A tryptophan juts from a helix of the target, a bacterial BioF2-like acetyltransferase domain-containing protein, among a mixture of hydrophobic and charged side chains. The designs aimed at this site are variants of a 92-residue helical minibinder. Every structure and outcome here is a computed prediction, and none has been measured.

Target sequence: MGMPVYLVDPLRDRRWPDFLRRHPGATVFHAPGWLLALQKTYGYEPVVFTTSRPGGELANGWAFCRIRSWLTGRRLVSLPFSDHCQPLEDSTDALQEISCFLGKELKKENWNYVETRPMLSLHTLPEDFREFETFYWHTLDLHPGADEIFRGFHKDCVRRKIRRAEREGLTYEAGSNASLLRKFYHLQLLTRKRHQLPPQPFSWFKNLMDCMGEQLTLRVASKDGRAAAAILTLRFRDKVVYKYGGSDAELNRLGGMILLFWKMIQDAKRDRAVELDLGRSAVENAGLIAFKEHWGATRSRLTYWRCPAQVSWISGKKWKERVAKNVFGHLPEDMLALVGKVFYRHVG

Starting binder: MSLEEKVQKQLDKLLEEMREALIKAAREAKAEGKSEEEINEILMGIAADYFSRYLGIMAKNNVNIDLFAKFMKEFFRKLEKVKKEVLEIVNS

In silico complex, binder last:
């Protein structure tokens, strides 16, 4: 028979953070702080599947959250609200054994589906796994010297706009405190409203800040005391992830987002990060893709898989037309925030 | 009676329960001298509970996407109306 599969609690088993420090595929989304924030905010249950024996060092691990929603059902997701989550493999055999175990768990425990978001193609998945969504993913190499990185920026869309933003007298703050959190959240809410979508709840960002500690930085650009743009970045080892951004459309011409991206790159380089992860983009979002590539970032393809294939009724095209556009798009800020507070635990 | 009419009746009852709960909480919070911000947080917490229950009724009855959107609009329309009633109570 095949290798046994064991379950590990990544929030309590010290082997998990030790493993992440040495595995090349580990990212901030595997970190105990990320997983703890998911549990605290949404009630999701983190679990790691491994072929590593109890009491021994971890050789592999595939991290999931168990999600149990009375609205959207029961599922295993690796991992909710994460751009990607690579199975932390050591061999093709181990990954295949965990995949087979997950197929049995799906039937035995009545999970609606198993979802995974690998950065690299998995060698083998059971035939029931299907692609259900594809994104572009962008990274910026920070190994080159600062001058070389800057010369890689688009002349008109980035370099010129940096110089203009610097002349606007914007102030820059970076840190991890309640004041910056409130500014960031408000800008998130304004941005989500413009896109006819609720924000993730304030408690998500608060818990994320508390659970991630020094790994999380809020970066805010302001003019005359008014926050114009903000971003949230996460650091794990020598990589920085741009996870969330928001802006006040009335102040967009000041170039706050351009300034924040430039400051983020300068800070990351000074702090000896070797890569900036700019996250996923919907393949149809040409503006966002172009924006990321103007910074000299490299495009890769990112594919999400489910077993079995299942389209959530709350994420389809009719949902966007009937609910997002017609309902969310017309709500005042406090009511849209209410939607986020209630709904996001069911979306993961 | 049709599925839509059955669901509409359940949802309308829940909306009236929500209105009563919000008005009661607003009066109690005003009597306790709570700030406008504190009152709003209390009311949004109650509204969130009722919103979850409202979604539950729709999910149990497998309402289609068009009915779902219609009932969602009705929830927030009612909530906006109740918030205006609450503001008059708090400021009186």
């Amino acid at each position: 028979m095949g290798m046994p599969v064991y379950l590990v609690d990544p929030l309590r088993d010290r082997r998990w953070p030790d493993f992440l420090r040495r595995h090349p595929g580990a990212t901030v989304f595997h970190a105990p702080g990320w997983l703890l924030a998911l549990q605290k905010t949404y009630g999701y249950e983190p679990v790691v599947f491994t072929t590593s024996r109890p009491g021994g060092e971890l050789a592999n691990g595939w991290a999931f959250c168990r999600i149990r929603s009375w609205l959207t059902g029961r599922r295993l997701v690796s991992l909710p609200f994460s751009d990607h989550c690579q199975p932390l493999e050591d061999s093709t055999d181990a990954l295949q054994e965990i995949s087979c175990f997950l197929g049995k768990e799906l039937k035995k425990e009545n999970w609606n589906y198993v979802e995974t978001r690998p950065m690299l193609s998995l060698h083998t998945l059971p035939e029931d796994f299907r692609e259900f969504e594809t994104f572009y993913w962008h990274t910026l190499d920070l190994h080159p010297g600062a001058d070389e990185i800057f010369r890689g920026f688009h002349k008109d869309c980035v370099r010129r706009k940096i110089r203009r933003a610097e002349r606007e007298g914007l102030t820059y703050e970076a840190g991890s405190n309640a004041s910056l959190l409130r500014k960031f959240y408000h800008l998130q809410l304004l941005t989500r409203k413009r896109h006819q979508l609720p924000p993730q709840p304030f408690s998500w960002f608060k818990n994320l800040m508390d659970c991630m500690g020094e790994q999380l930085t809020l970066r805010v650009a302001s003019k005359d005391g008014r926050a114009a743009a903000a971003i949230l970045t996460l650091r794990f080892r020598d990589k920085v992830v741009y996870k969330y951004g928001g802006s006040d459309a009335e102040l967009n011409r000041l170039g706050g987002m351009i300034l924040l991206f430039w400051k983020m790159i300068q800070d990351a380089k000074r702090d000896r990060a070797v890569e900036l992860d700019l996250g996923r983009s919907a393949v149809e979002n040409a503006g966002l893709i172009a924006f990321k590539e103007h910074w000299g970032a490299t495009r890769s393809r990112l594919t999400y898989w489910r077993c079995p294939a299942q389209v959530s009724w709350i994420s389809g095209k009719k949902w966007k037309e009937r609910v997002a556009k017609n309902v969310f798009g017309h709500l005042p800020e406090d009511m849209l925030a209410l939607v986020g507070k209630v709904f996001y635990r069911h979306v993961g | 009676m049709s599925l839509e009419e059955k669901v509409q009746k359940q949802l309308d009852k829940l909306l009236e329960e929500m209105r009563e709960a919000l008005i009661k909480a607003a009066r109690e919070a005003k009597a306790e001298g709570k700030s406008e911000e504190e009152i709003n947080e209390i009311l949004m917490g109650i509204a969130a509970d009722y919103f979850s229950r409202y979604l539950g009724i729709m999910a149990k009855n497998n309402v289609n996407i068009d009915l779902f959107a219609k009932f969602m609009k009705e929830f927030f329309r009612k909530l906006e109306k109740v918030k205006k009633e609450v503001l008059e109570i708090v400021n009186s």

Each candidate carries replacements in the binder and is compared with the baseline, the best design so far.

## Candidate 1

Problem: What does A to S at position 47, in helix 2, do?

Solution: It is predicted to strengthen binding. A47 only grazes target L338, whereas serine, one hydroxyl larger, rests against it, suggesting a closer fit. Elsewhere, binder M44, A59 and I65 gain contact with target K341, W70 and W313, respectively. S47 joins the baseline.

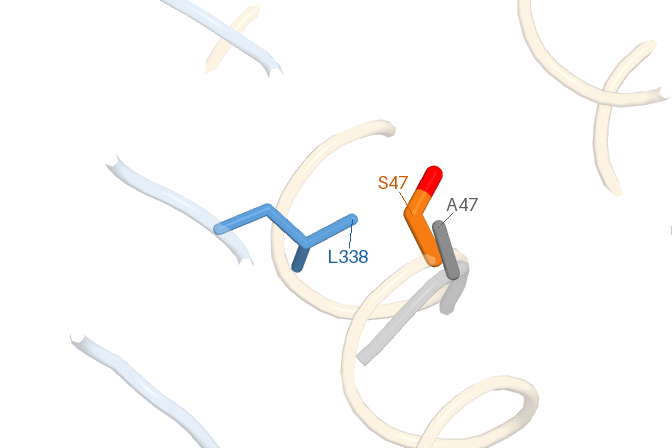
A to S at position 47, with the old side chain gray, the new one orange and target L338 blue. Throughout, dashed lines are the polar contacts of just the one model drawn; the text follows the consensus of the predictions, so the two can differ.

## Candidate 2

Problem: How do A to G at position 29, A to E at position 48 and I to F at position 65 fare together?

Solution: They are expected to hurt greatly, and the baseline stands. E48 forms a salt bridge with target K341, and F65 trades target W313 for V323. However, binder M44 loses K341, and binder L55 and A59 leave target W70. G29 has no steady target contact but may loosen helix 1. No single cause can be assigned.

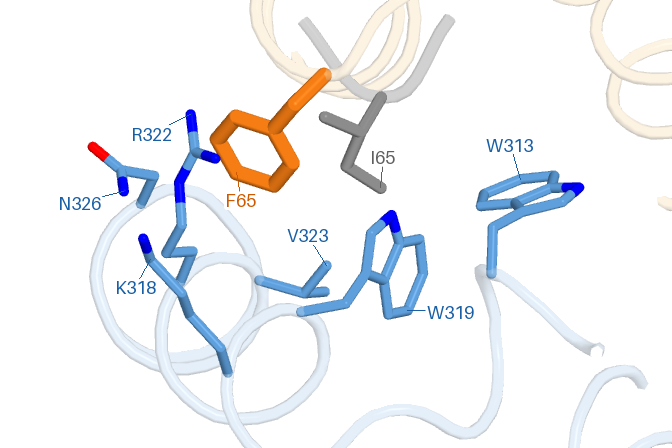
I to F at position 65, near target W313, W319, R322 and V323.

## Candidate 3

Problem: Helix 3 takes F to V at position 68, K to L at position 73 and F to I at position 76. What follows?

Solution: This is a far poorer predicted binder and is dropped. V68 loses target V323 and F343, L73 loses the hydrogen bond to target N326, and I76 loses target M335 and V339. The smaller side chains probably cannot span the surface the rings cover.

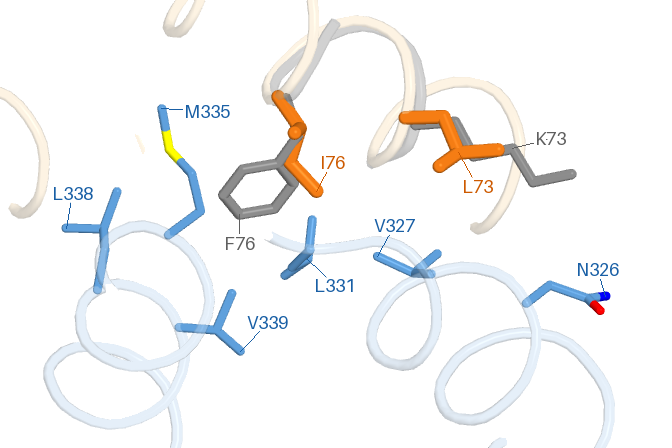
F to I at position 76 and K to L at position 73, with target N326, V327, L331, M335 and V339.

## Candidate 4

Problem: What comes of I to W at position 65, A to Y at position 69 and E to V at position 80?

Solution: The set is predicted to stabilize the complex and becomes the baseline. W65 keeps target W319 and R322 while exchanging W313 for V323. Y69 lies against target N326 and V327 rather than R322, and V80 has less contact with target M335 than glutamate does. The added aromatic surface may outweigh the losses, which include the salt bridge between binder D66 and R322.

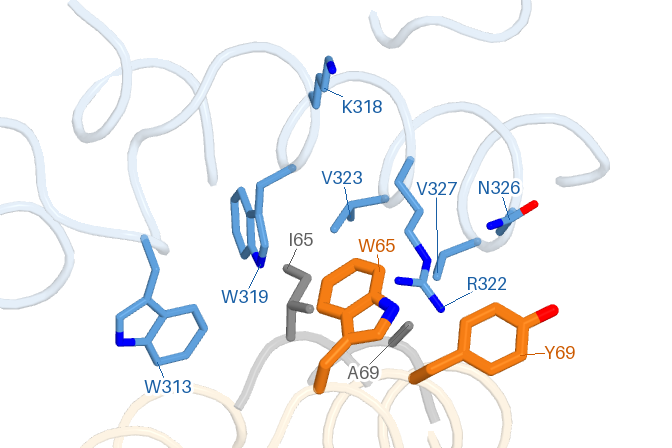
I to W at position 65 and A to Y at position 69, with target W319, R322, V323, N326 and V327.

## Candidate 5

Problem: What happens with W to I at position 65 alone?

Solution: The reversal is predicted to weaken binding sharply, so W65 stays. The variant cannot be placed reliably on the target. Tryptophan's broad ring probably covers target W319, R322 and V323 better than isoleucine can, at least in this background.

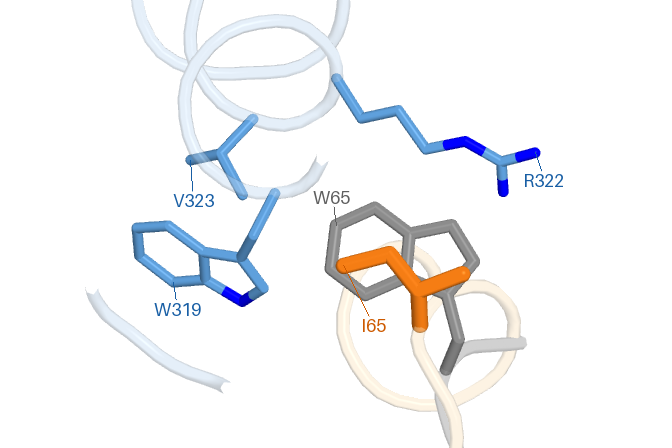
W to I at position 65, beside target W319, R322 and V323.

## Candidate 6

Problem: Consider A to M at position 48, F to L at position 51 and Y to H at position 69. How does this compare?

Solution: It is a much poorer predicted binder, with an uncertain placement, and is set aside. In the baseline, A48 touches target K341, F51 nestles among target L338, V339, V342 and F343, and Y69 meets target N326 and V327. Losing the F51 ring is a plausible cause, though the replacements are not separated.

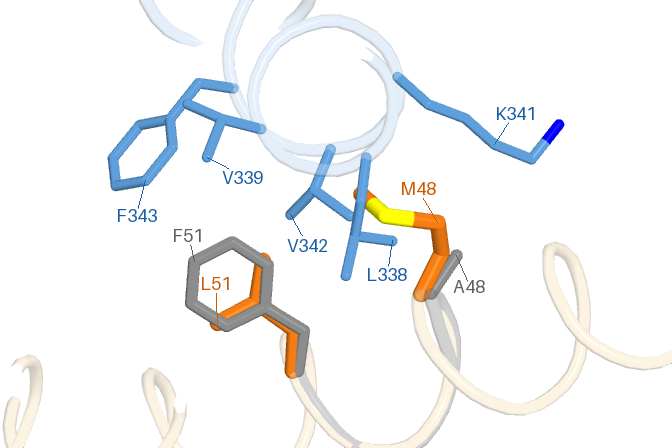
A to M at position 48 and F to L at position 51, overlaid on the baseline pose with target L338, V339, K341, V342 and F343.

## Candidate 7

Problem: What is the effect of F to V at position 51, F to S at position 76 and V to I at position 80?

Solution: They are predicted to destabilize the complex severely, and none is kept. No dependable structure emerges. Baseline F76 covers target V327, L331, M335 and V339, so removing both its ring and that of F51 likely matters more than altering the marginal V80.

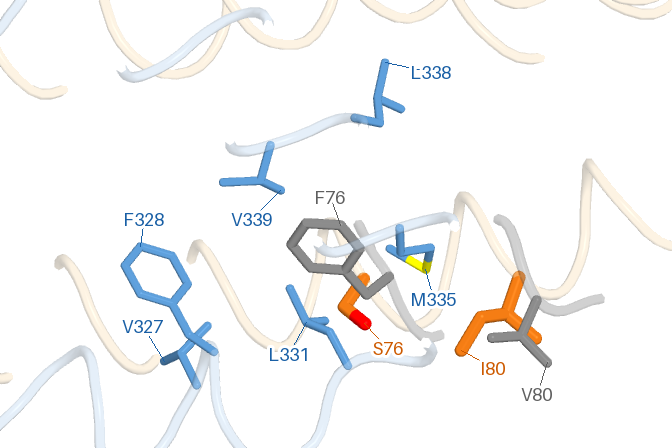
F to S at position 76 and V to I at position 80, with target V327, L331, M335 and V339.

## Candidate 8

Problem: How about M to V at position 44, V to A at position 63 and F to I at position 76?

Solution: These are predicted to diminish binding greatly, leaving the baseline unchanged. The new contacts are unresolved. Baseline M44 reaches target L338 and K341, while loop residue V63 makes no lasting target contact. Shorter, branched side chains at 44 and 76 may lack the reach.

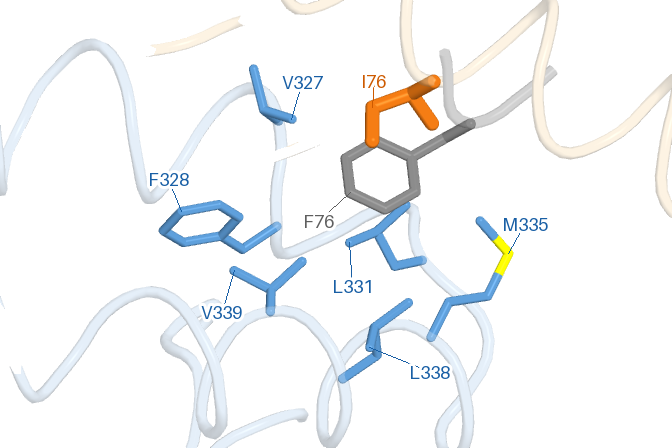
F to I at position 76, among target V327, L331, M335 and V339.

## Candidate 9

Problem: What does Y to A at position 69 do by itself?

Solution: It is expected to hurt substantially, and the baseline holds. Alanine loses target N326 and only brushes V327, which binder F76 also ceases to touch. In this background, tyrosine appears to support the packing around V327.

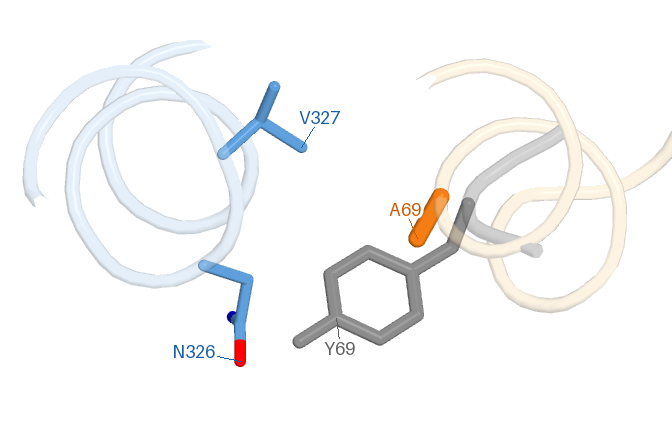
Y to A at position 69, facing target N326 and V327.

## Candidate 10

Problem: How does S to V at position 47 fare?

Solution: Valine is predicted to weaken binding markedly, so serine remains. With no trustworthy bound model, contacts cannot explain why. A branched side chain might crowd target L338, against which S47 sits.

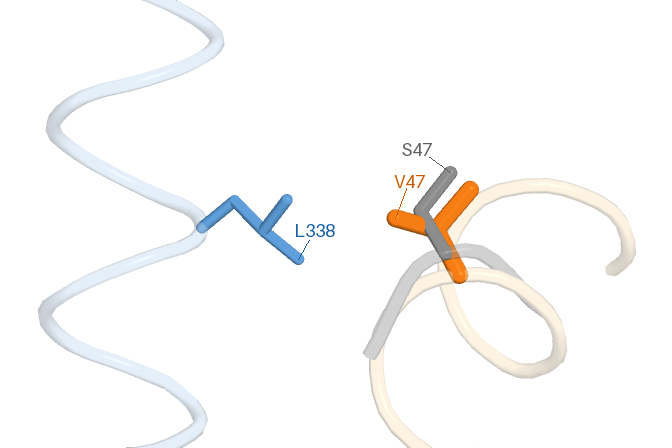
S to V at position 47, next to target L338.

## Candidate 11

Problem: What results from M to L at position 44, F to H at position 75 and L to A at position 79?

Solution: The combination is predicted to destabilize the complex greatly and is discarded. Its geometry is uncertain. In the baseline, M44 meets target L338 and K341, F75 skims L338, and L79 leans on target M335. Shorter or more polar side chains may thin this hydrophobic cover.

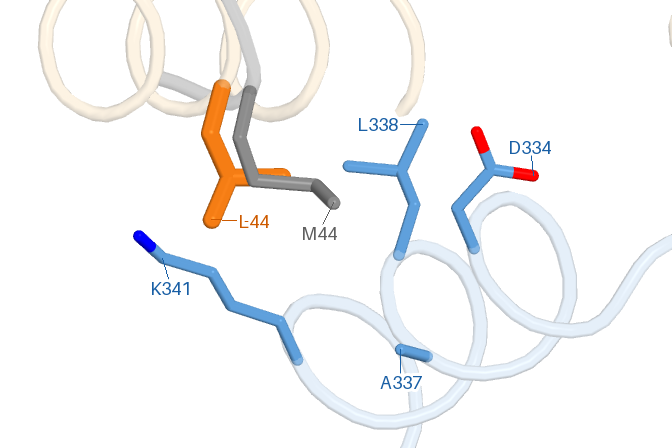
M to L at position 44, with target D334, A337, L338 and K341.

## Candidate 12

Problem: Take L to S at position 55, V to L at position 63 and F to Y at position 75. What changes?

Solution: The result is a far poorer predicted binder with no settled position, and it is not retained. Baseline L55 lies against target W70 and F343, rings that small, polar serine would suit poorly. The other replacements may also contribute.

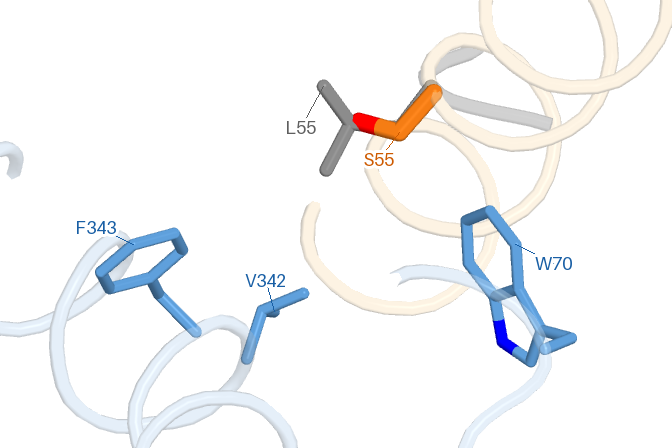
L to S at position 55, near target W70, V342 and F343.

## Candidate 13

Problem: What does F to N at position 76 do alone?

Solution: Asparagine is predicted to diminish binding severely, and F76 stays. Although the variant's contacts cannot be modelled reliably, a small polar amide seems a poor match for the hydrophobic patch of target V327, L331, M335 and V339.

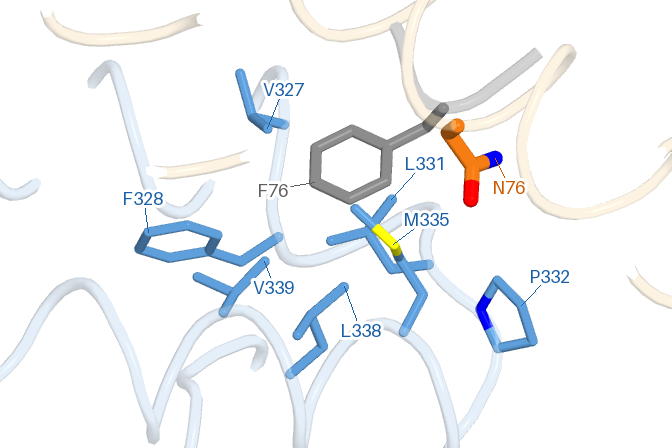
F to N at position 76, with target V327, L331, M335 and V339.

## Candidate 14

Problem: How do G to E at position 45, Y to A at position 69 and V to Y at position 80 combine?

Solution: Together they are predicted to boost binding, and all are kept. E45 forms a salt bridge with target K341 where glycine has no steady contact, and Y80 settles onto target M335, which valine only grazes. A69 touches target R322, and binder D66 regains its salt bridge there. Binder F68 and K73 pick up target W313 and N326, respectively, though F76 loses target V327. Since A69 alone is expected to hurt, the other replacements apparently compensate, in unknown shares.

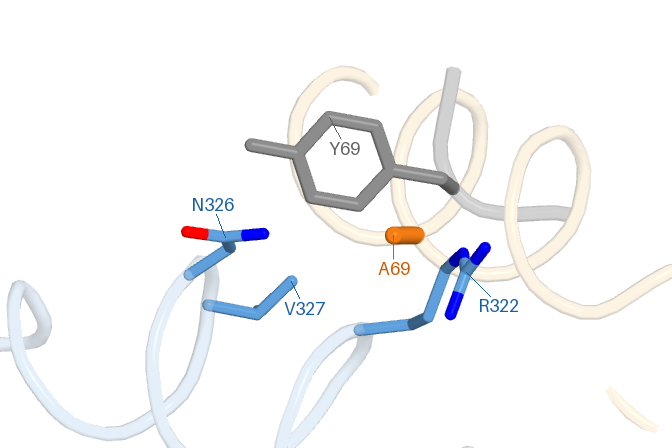
Y to A at position 69, with target R322, N326 and V327.

## What the predictions favor

Candidate 14 is the best overall, a far better predicted binder than the start, with a confidently modelled interface. It differs from the start by E45, S47, W65 and Y80.

Final binder: MSLEEKVQKQLDKLLEEMREALIKAAREAKAEGKSEEEINEILMEISADYFSRYLGIMAKNNVNWDLFAKFMKEFFRKLYKVKKEVLEIVNS

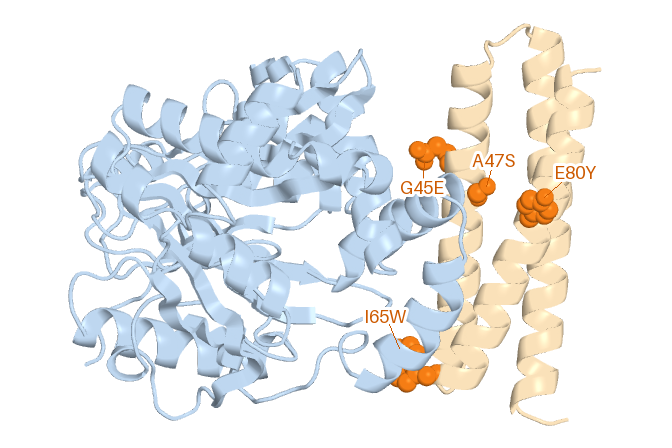
The whole final complex, with the target pale blue, the binder pale orange and side chains that differ from the start as orange spheres.

The predictions favor large aromatic side chains on binder helix 3. The clearest cases are W65, against target W319, R322 and V323, and F76, against target L331, M335 and V339. On helix 2, position 47 favors serine over both alanine and valine beside target L338.

Grouped replacements suggest, less firmly, keeping rings at binder positions 51 and 68 and hydrophobic reach at 44, 55 and 79. Tyrosine at 69 is expected to help in one background, but the best design does without it while carrying E45 and Y80. Around the hydrophobic center, binder E45, D66 and K83 pair with the opposite charges of target K341, R322 and D334.

The predictions disfavor shrinking the aromatic anchors or making them polar, and a new salt bridge does not guarantee a gain when packing is lost elsewhere.